The target, an ABM domain-containing protein: MPGEVRVLVHQAAYDDEELAAVRAAYHRVSARMAKVPGMLGNELLRSPADPTALVVVSRWRDMAAFRAWEQGAGHKDDTAPLRPYRDSRLDVPFGIYEVDAEY

The starting binder, a 77-residue minibinder: SPEENARALSKLIIALELKKKKMKSEKDKRDAQKTIDVMKKAREKGLPADTPVSYARLWLGISPDDEAAAERELRRQ

Computed backbone of the complex, before any changes:
């Protein structure tokens, strides 16, 4: 839907142990995020071309909902399990996009 | 606005520089420095602050207290 927001967080896992840890962290974060107003859902993606690269894509009803969560007191606790696995090969492993068009 | 973007970037650059001094992880220090460099380029080019500021807050651990300390330092400069 136009006006929705997609937030991408790039993650990395360099062996099976880290991959299991990223997956576990993702499920814990998602359980906490399920109750956040304006959160429409999220998904964990793995790159077929680079199996060490993953992305969490969260979907938000609008920018205001994302900003309310970002500025709220609880966001640090919500995302803490995933922070160790952020993909530091990237300069900023984070992206915010507004949906401009959709079919 | 361009003025609001530049101020937000200047504040968060200071916040990251101060926090980087306290970081124990080399991964965290490198990530903080990369983010600082991105913010400096954005400020120079008049680009939006939005993404790197959110990243610093959400993933690099910049707290409201960190931002307040950075604000005080920015005013001293």

The site combined a largely hydrophobic patch, including target V9, F66, W69, L82 and F94, with charged helical residues and a loop carrying R86, S88 and D91. Binder helix 3 lay against the patch, while helix 2 met the loop. All structures and binding effects here were computed, not measured, and may be mistaken.

The first design, D31E+K34E+L58I, was predicted to weaken binding greatly. Originally, binder D31 formed a salt bridge with target R86, binder K34 lay against target D91, and binder L58 sat among the aromatic rings. The variant could not be placed reliably, so charge repulsion between binder E34 and target D91 was only a possible cause.

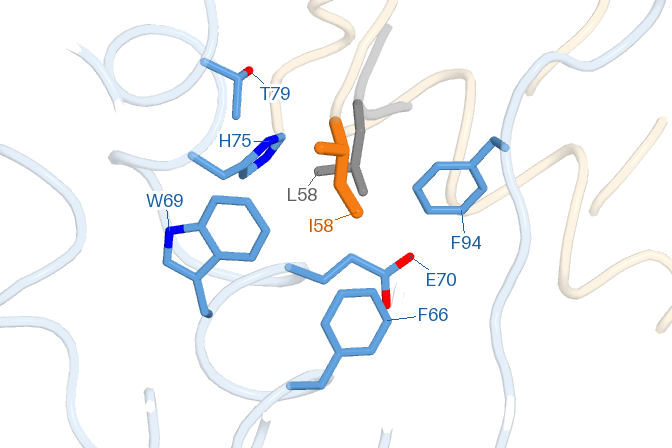
L58I, with the old side chain gray, the new one orange, and target residues including F66, W69 and F94 blue. Throughout, dashed lines are the polar contacts of just the one model drawn; the description keeps to bonds found in a majority of the models.

K34I+D50R was predicted to weaken binding, leaving the start as the running best. Isoleucine gave up the lysine's hydrogen bond to the target S88 backbone and met target P84 in a different pose. At binder position 50, the salt bridge to target R67 vanished, plausibly because arginine reversed the charge.

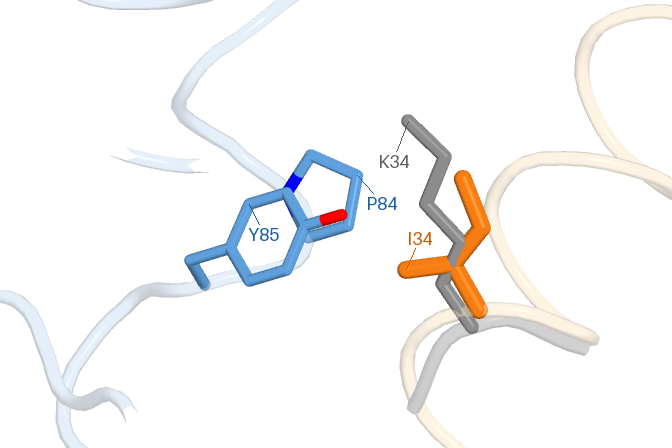
K34I near target P84 and Y85, with the old binder laid onto the new pose.

T51E+W59M, both in helix 3, was predicted to strengthen binding greatly and became the running best. Threonine had rested on target F94, whereas glutamate reached target G95 and I96 and hydrogen-bonded to the latter's backbone. Methionine kept the tryptophan's contacts with target V9, L82 and R83, and binder R57 gained a salt bridge to target E70. A slimmer side chain may have let the helix settle better, although neither swap was tested alone.

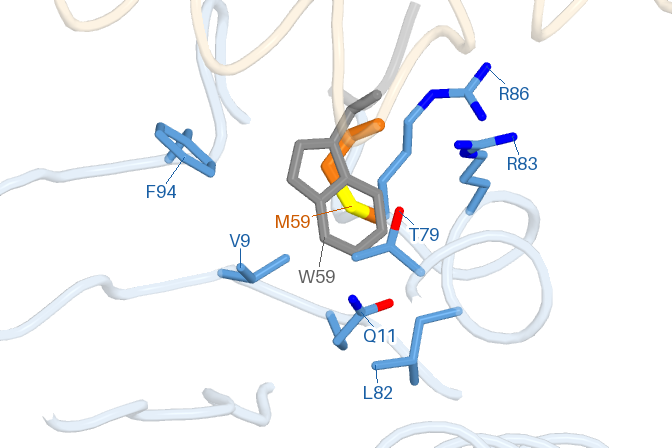
W59M among target V9, L82, R83 and F94.

With D28E+V38H+M59Y, binding was predicted to weaken sharply. These swaps altered the binder's salt-bridge partner for target R86 and its nonpolar contacts with target V92, V9 and L82. No dependable pose emerged to show which mattered.

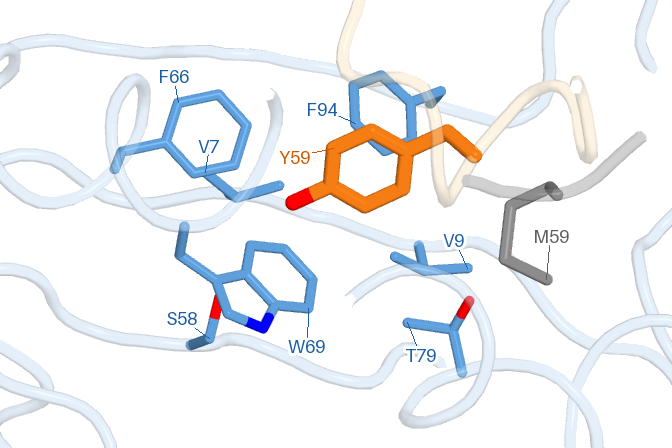
M59Y laid onto the earlier pose, near target V9, F66, W69 and F94.

M59F+P64D was predicted to weaken binding. Phenylalanine added contacts with target T79 and F94, but binder R57 lost its bridge to target E70, echoing the arrangement with tryptophan. An aromatic ring here may have cost interactions nearby. Binder position 64 made no lasting contact before or after.

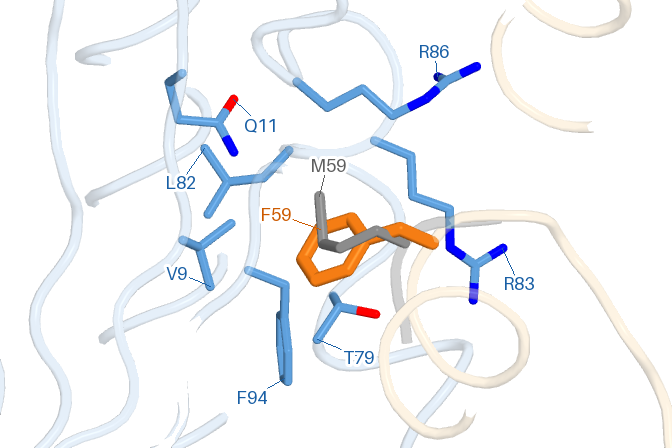
M59F beside target V9, T79, L82 and F94.

For D28A+V38R+L60I, the prediction was much weaker binding. Alanine could not keep the salt bridge to target R86, and isoleucine lost the leucine's contact with that same residue, while the new arginine still lay against target V92. A looser hold on the target loop was a likely cause, as hydrogen bonds to its S88 also disappeared.

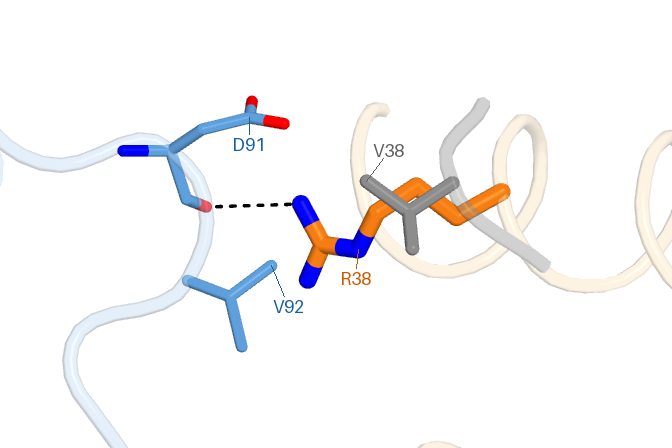
V38R next to target D91 and V92.

L58I+L60F+D66E was predicted to strengthen binding, and all three swaps entered the running best. Binder I58 kept the leucine's partners, including target F66, W69 and F94, and binder E66 only grazed target K76. Binder F60 stayed against target R86, where an aromatic face may have suited the flat, charged end of arginine. The similar contacts left the source of the gain uncertain.

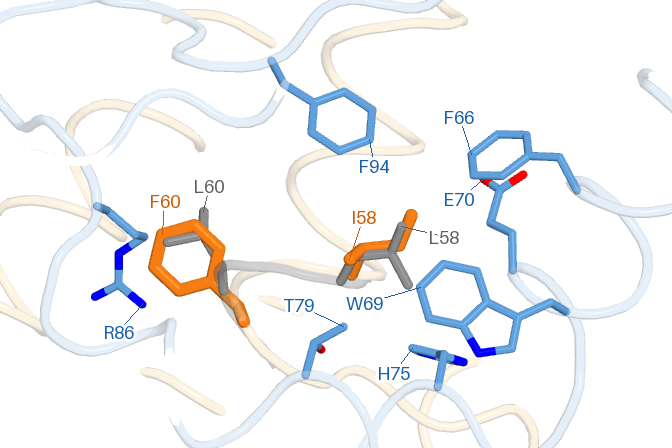
L58I and L60F with target F66, W69, R86 and F94.

I58F+M59F+G61V was predicted to weaken binding severely. Binder F58 lost the isoleucine's contacts with target F66, W69 and E70, and binder F59 lost target L82, although the valine in the binder's loop reached target K76. Two adjacent rings probably fitted the patch less well than aliphatic side chains.

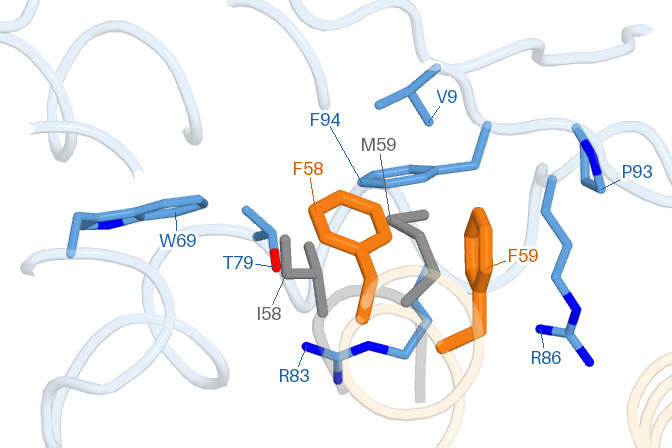
I58F and M59F near target V9, W69, R83 and F94.

The single swap R57H was predicted to weaken binding greatly. Arginine had formed a salt bridge with target E70 and a backbone hydrogen bond with target H75. Histidine, shorter and mostly neutral, still touched E70 but made neither bond, suggesting that this helix 3 position needed reach and positive charge.

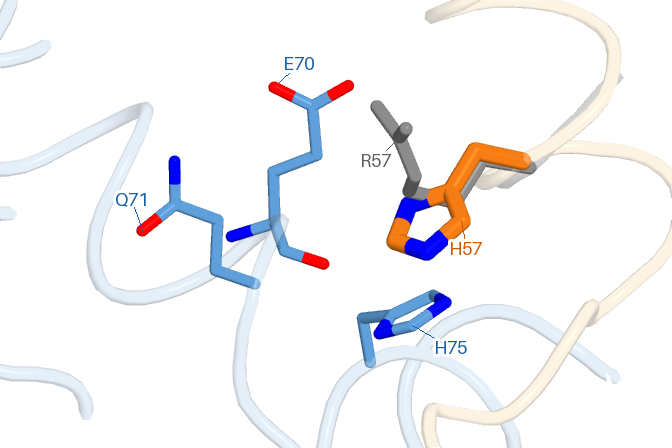
R57H beside target E70, Q71 and H75.

Binding was predicted to weaken markedly with Y55F+I58F+E66D. Without its hydroxyl, binder residue 55 no longer reached target R86, and binder F58 again lost target F66 and E70. The shorter binder D66 lost a faint contact with target K76. A poorly fitting ring at binder position 58 remained a plausible contributor.

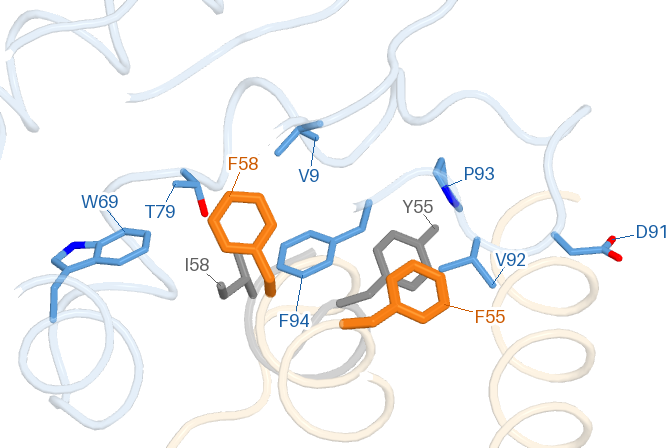
I58F and Y55F among target V9, W69, P93 and F94.

D28Q alone was predicted to weaken binding greatly. Neutral glutamine reduced the salt bridge with target R86 to a glancing contact, and binder K27 and K34 lost hydrogen bonds to the target loop's backbone. The aspartate therefore appeared to anchor helix 2 against that loop.

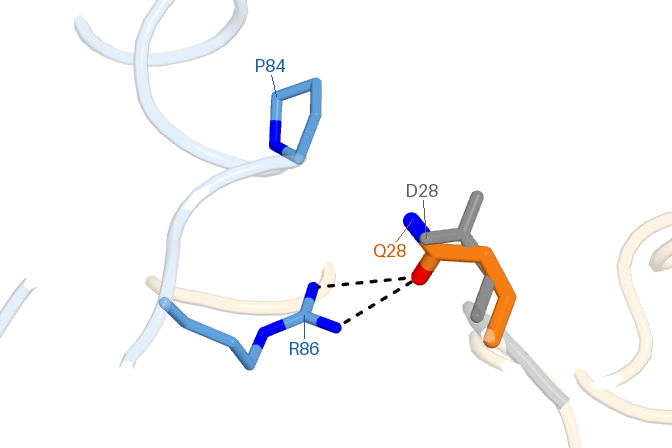
D28Q near target P84 and R86.

P52L+S54N was predicted to weaken binding substantially. Binder P52 had only brushed target V92, but binder S54 had hydrogen-bonded to target R67 and E70 while resting on F94. Asparagine may have been too large there, though the variant had no reliable placement to confirm it.

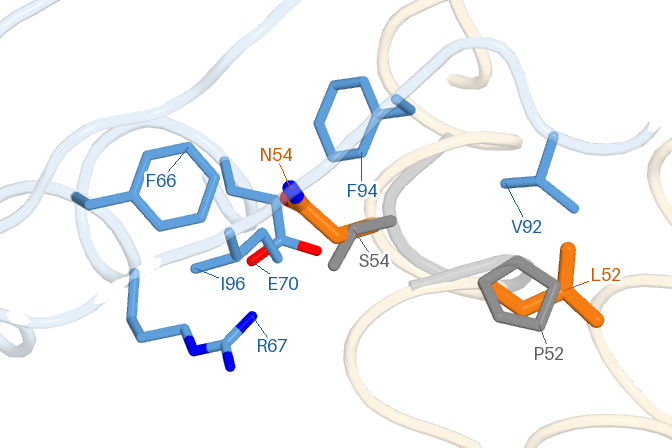
S54N and P52L laid onto the earlier pose, near target R67, E70, V92 and F94.

Much weaker binding was predicted for K27D+P52I+M59W. Aspartate lost the lysine's hydrogen bonds to target P84, R86 and S88, while isoleucine settled against target V92. Tryptophan kept the methionine's neighbours, but binder R57 and I58 lost backbone hydrogen bonds, perhaps because its bulk disturbed helix 3.

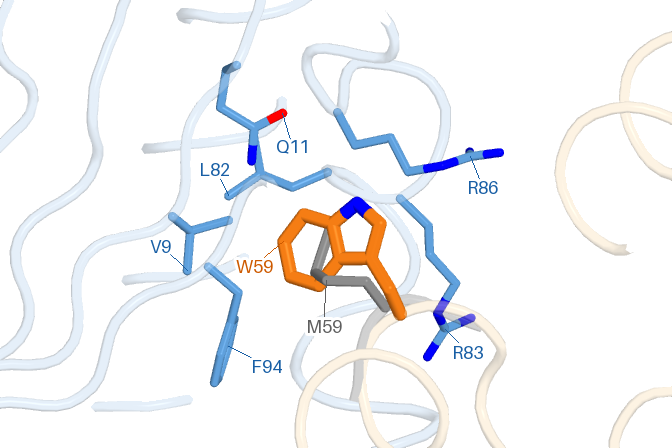
M59W among target V9, L82, R83 and R86.

M59F+S63D+E66D was predicted to weaken binding greatly. Phenylalanine gained target F94 but lost target L82, and the new aspartates lost light contacts around target K76. The result again suggested that methionine fitted better than a ring, without isolating that swap.

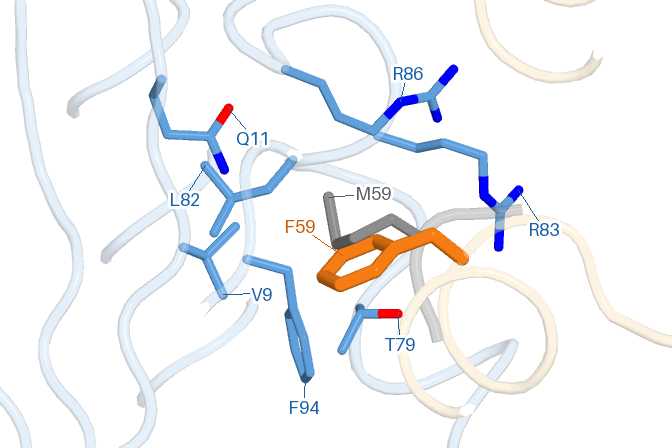
M59F with target V9, L82, R86 and F94.

With D28Y+D50N, binding was predicted to weaken sharply. Tyrosine lay against target P84 instead of pairing with target R86, and asparagine only skimmed target R67 and I96. Each interface helix thus lost a salt bridge, which neutral contacts apparently could not replace.

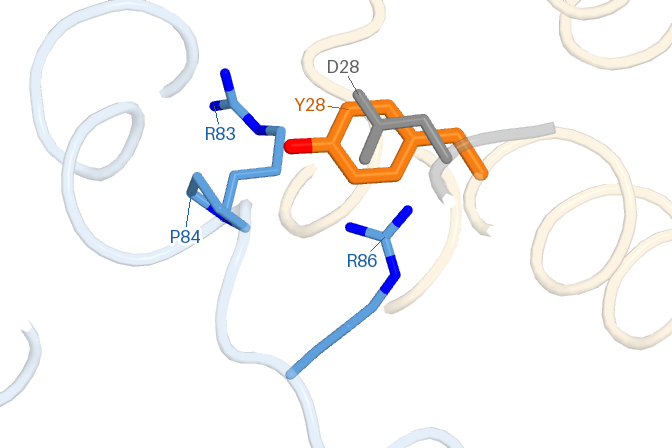
D28Y beside target R83, P84 and R86.

S54D+F60L was predicted to weaken binding severely, and no trustworthy pose was found. Leucine had been tolerated against target R86 earlier, so suspicion fell on the aspartate, which would have put a negative charge where the serine had bonded to target E70.

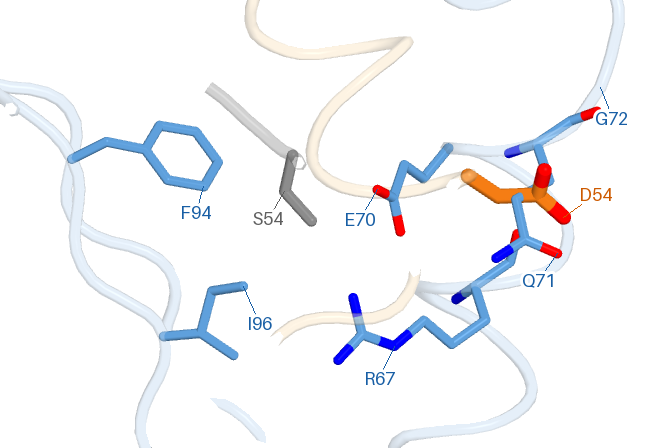
S54D laid onto the earlier pose, near target R67, E70 and F94.

E51N+S54Y+F60W was predicted to weaken binding greatly. Asparagine lost the hydrogen bond to the target I96 backbone, while tryptophan remained on target R86. Tyrosine spread across target M63, F66 and I96 but lost the serine's bond to target E70. The pose shifted and helix 2 lost loop contacts, possibly to accommodate the added bulk.

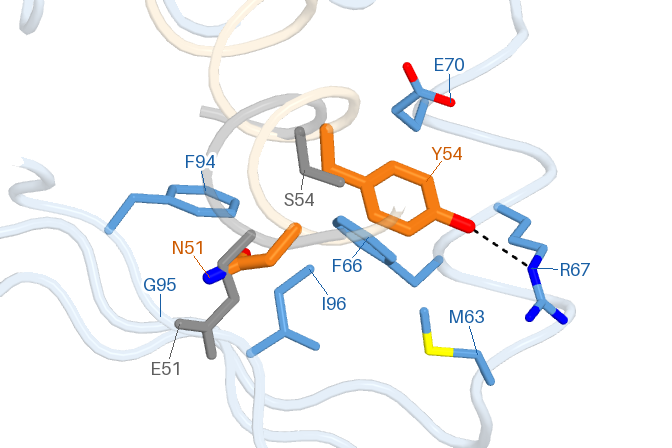
S54Y and E51N among target M63, R67, E70, F94 and I96.

K22E was predicted to strengthen binding and joined the running best. This helix 1 position had no persistent target contact in either form, and some contacts elsewhere were lost, so the interface did not explain the gain. A more favorable overall charge was one possibility.

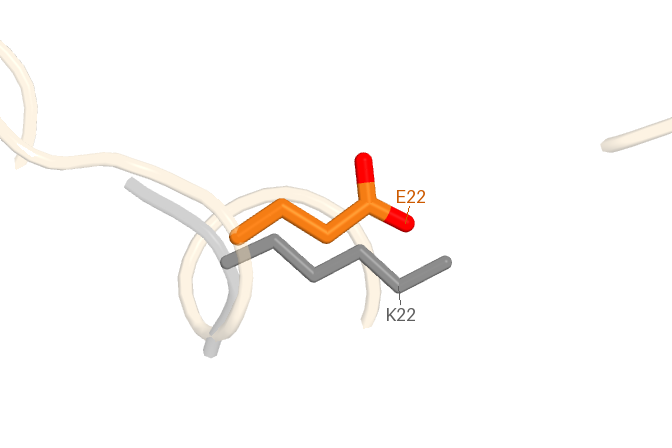
K22E, with no target residue close enough to be drawn.

The best design overall thus carried K22E+T51E+L58I+W59M+L60F+D66E and was predicted to bind far more strongly than the start.

Its sequence: SPEENARALSKLIIALELKKKEMKSEKDKRDAQKTIDVMKKAREKGLPADEPVSYARIMFGISPDEEAAAERELRRQ

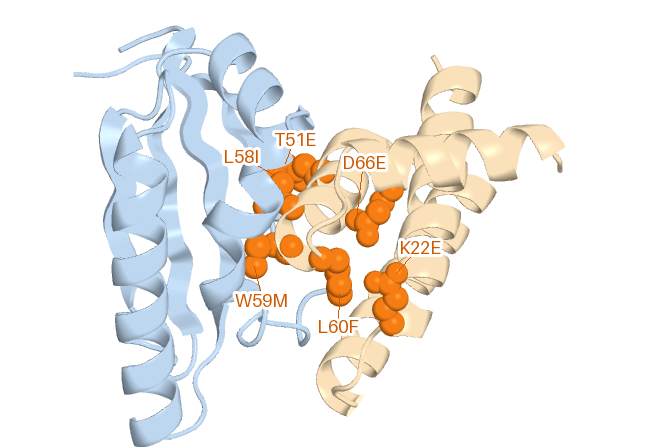
The final complex, with the target pale blue, the binder pale orange and the changed side chains as orange spheres.

Against this target, the predictions favored a polar grip on the loop from binder helix 2. Its clearest requirement was aspartate at position 28, paired with target R86. Binder D31 shared that arginine, while lysines at binder positions 27 and 34 bonded to the loop's backbone, the latter also pairing with target D91.

On binder helix 3, they favored arginine at 57 for target E70, aspartate at 50 for target R67, glutamate at 51 for the target I96 backbone, and a small serine at 54. Aliphatic isoleucine and methionine at 58 and 59 covered the hydrophobic patch, flanked by aromatic residues at 55 and 60. Away from the interface, glutamate was preferred to lysine at 22.

Only binder positions 22, 28 and 57 were tested singly, so the other preferences were less certain. The predictions disfavored designs that broke the salt bridges, enlarged binder residue 54, or put aromatic rings at 58 or 59, even when the larger side chain touched more of the target.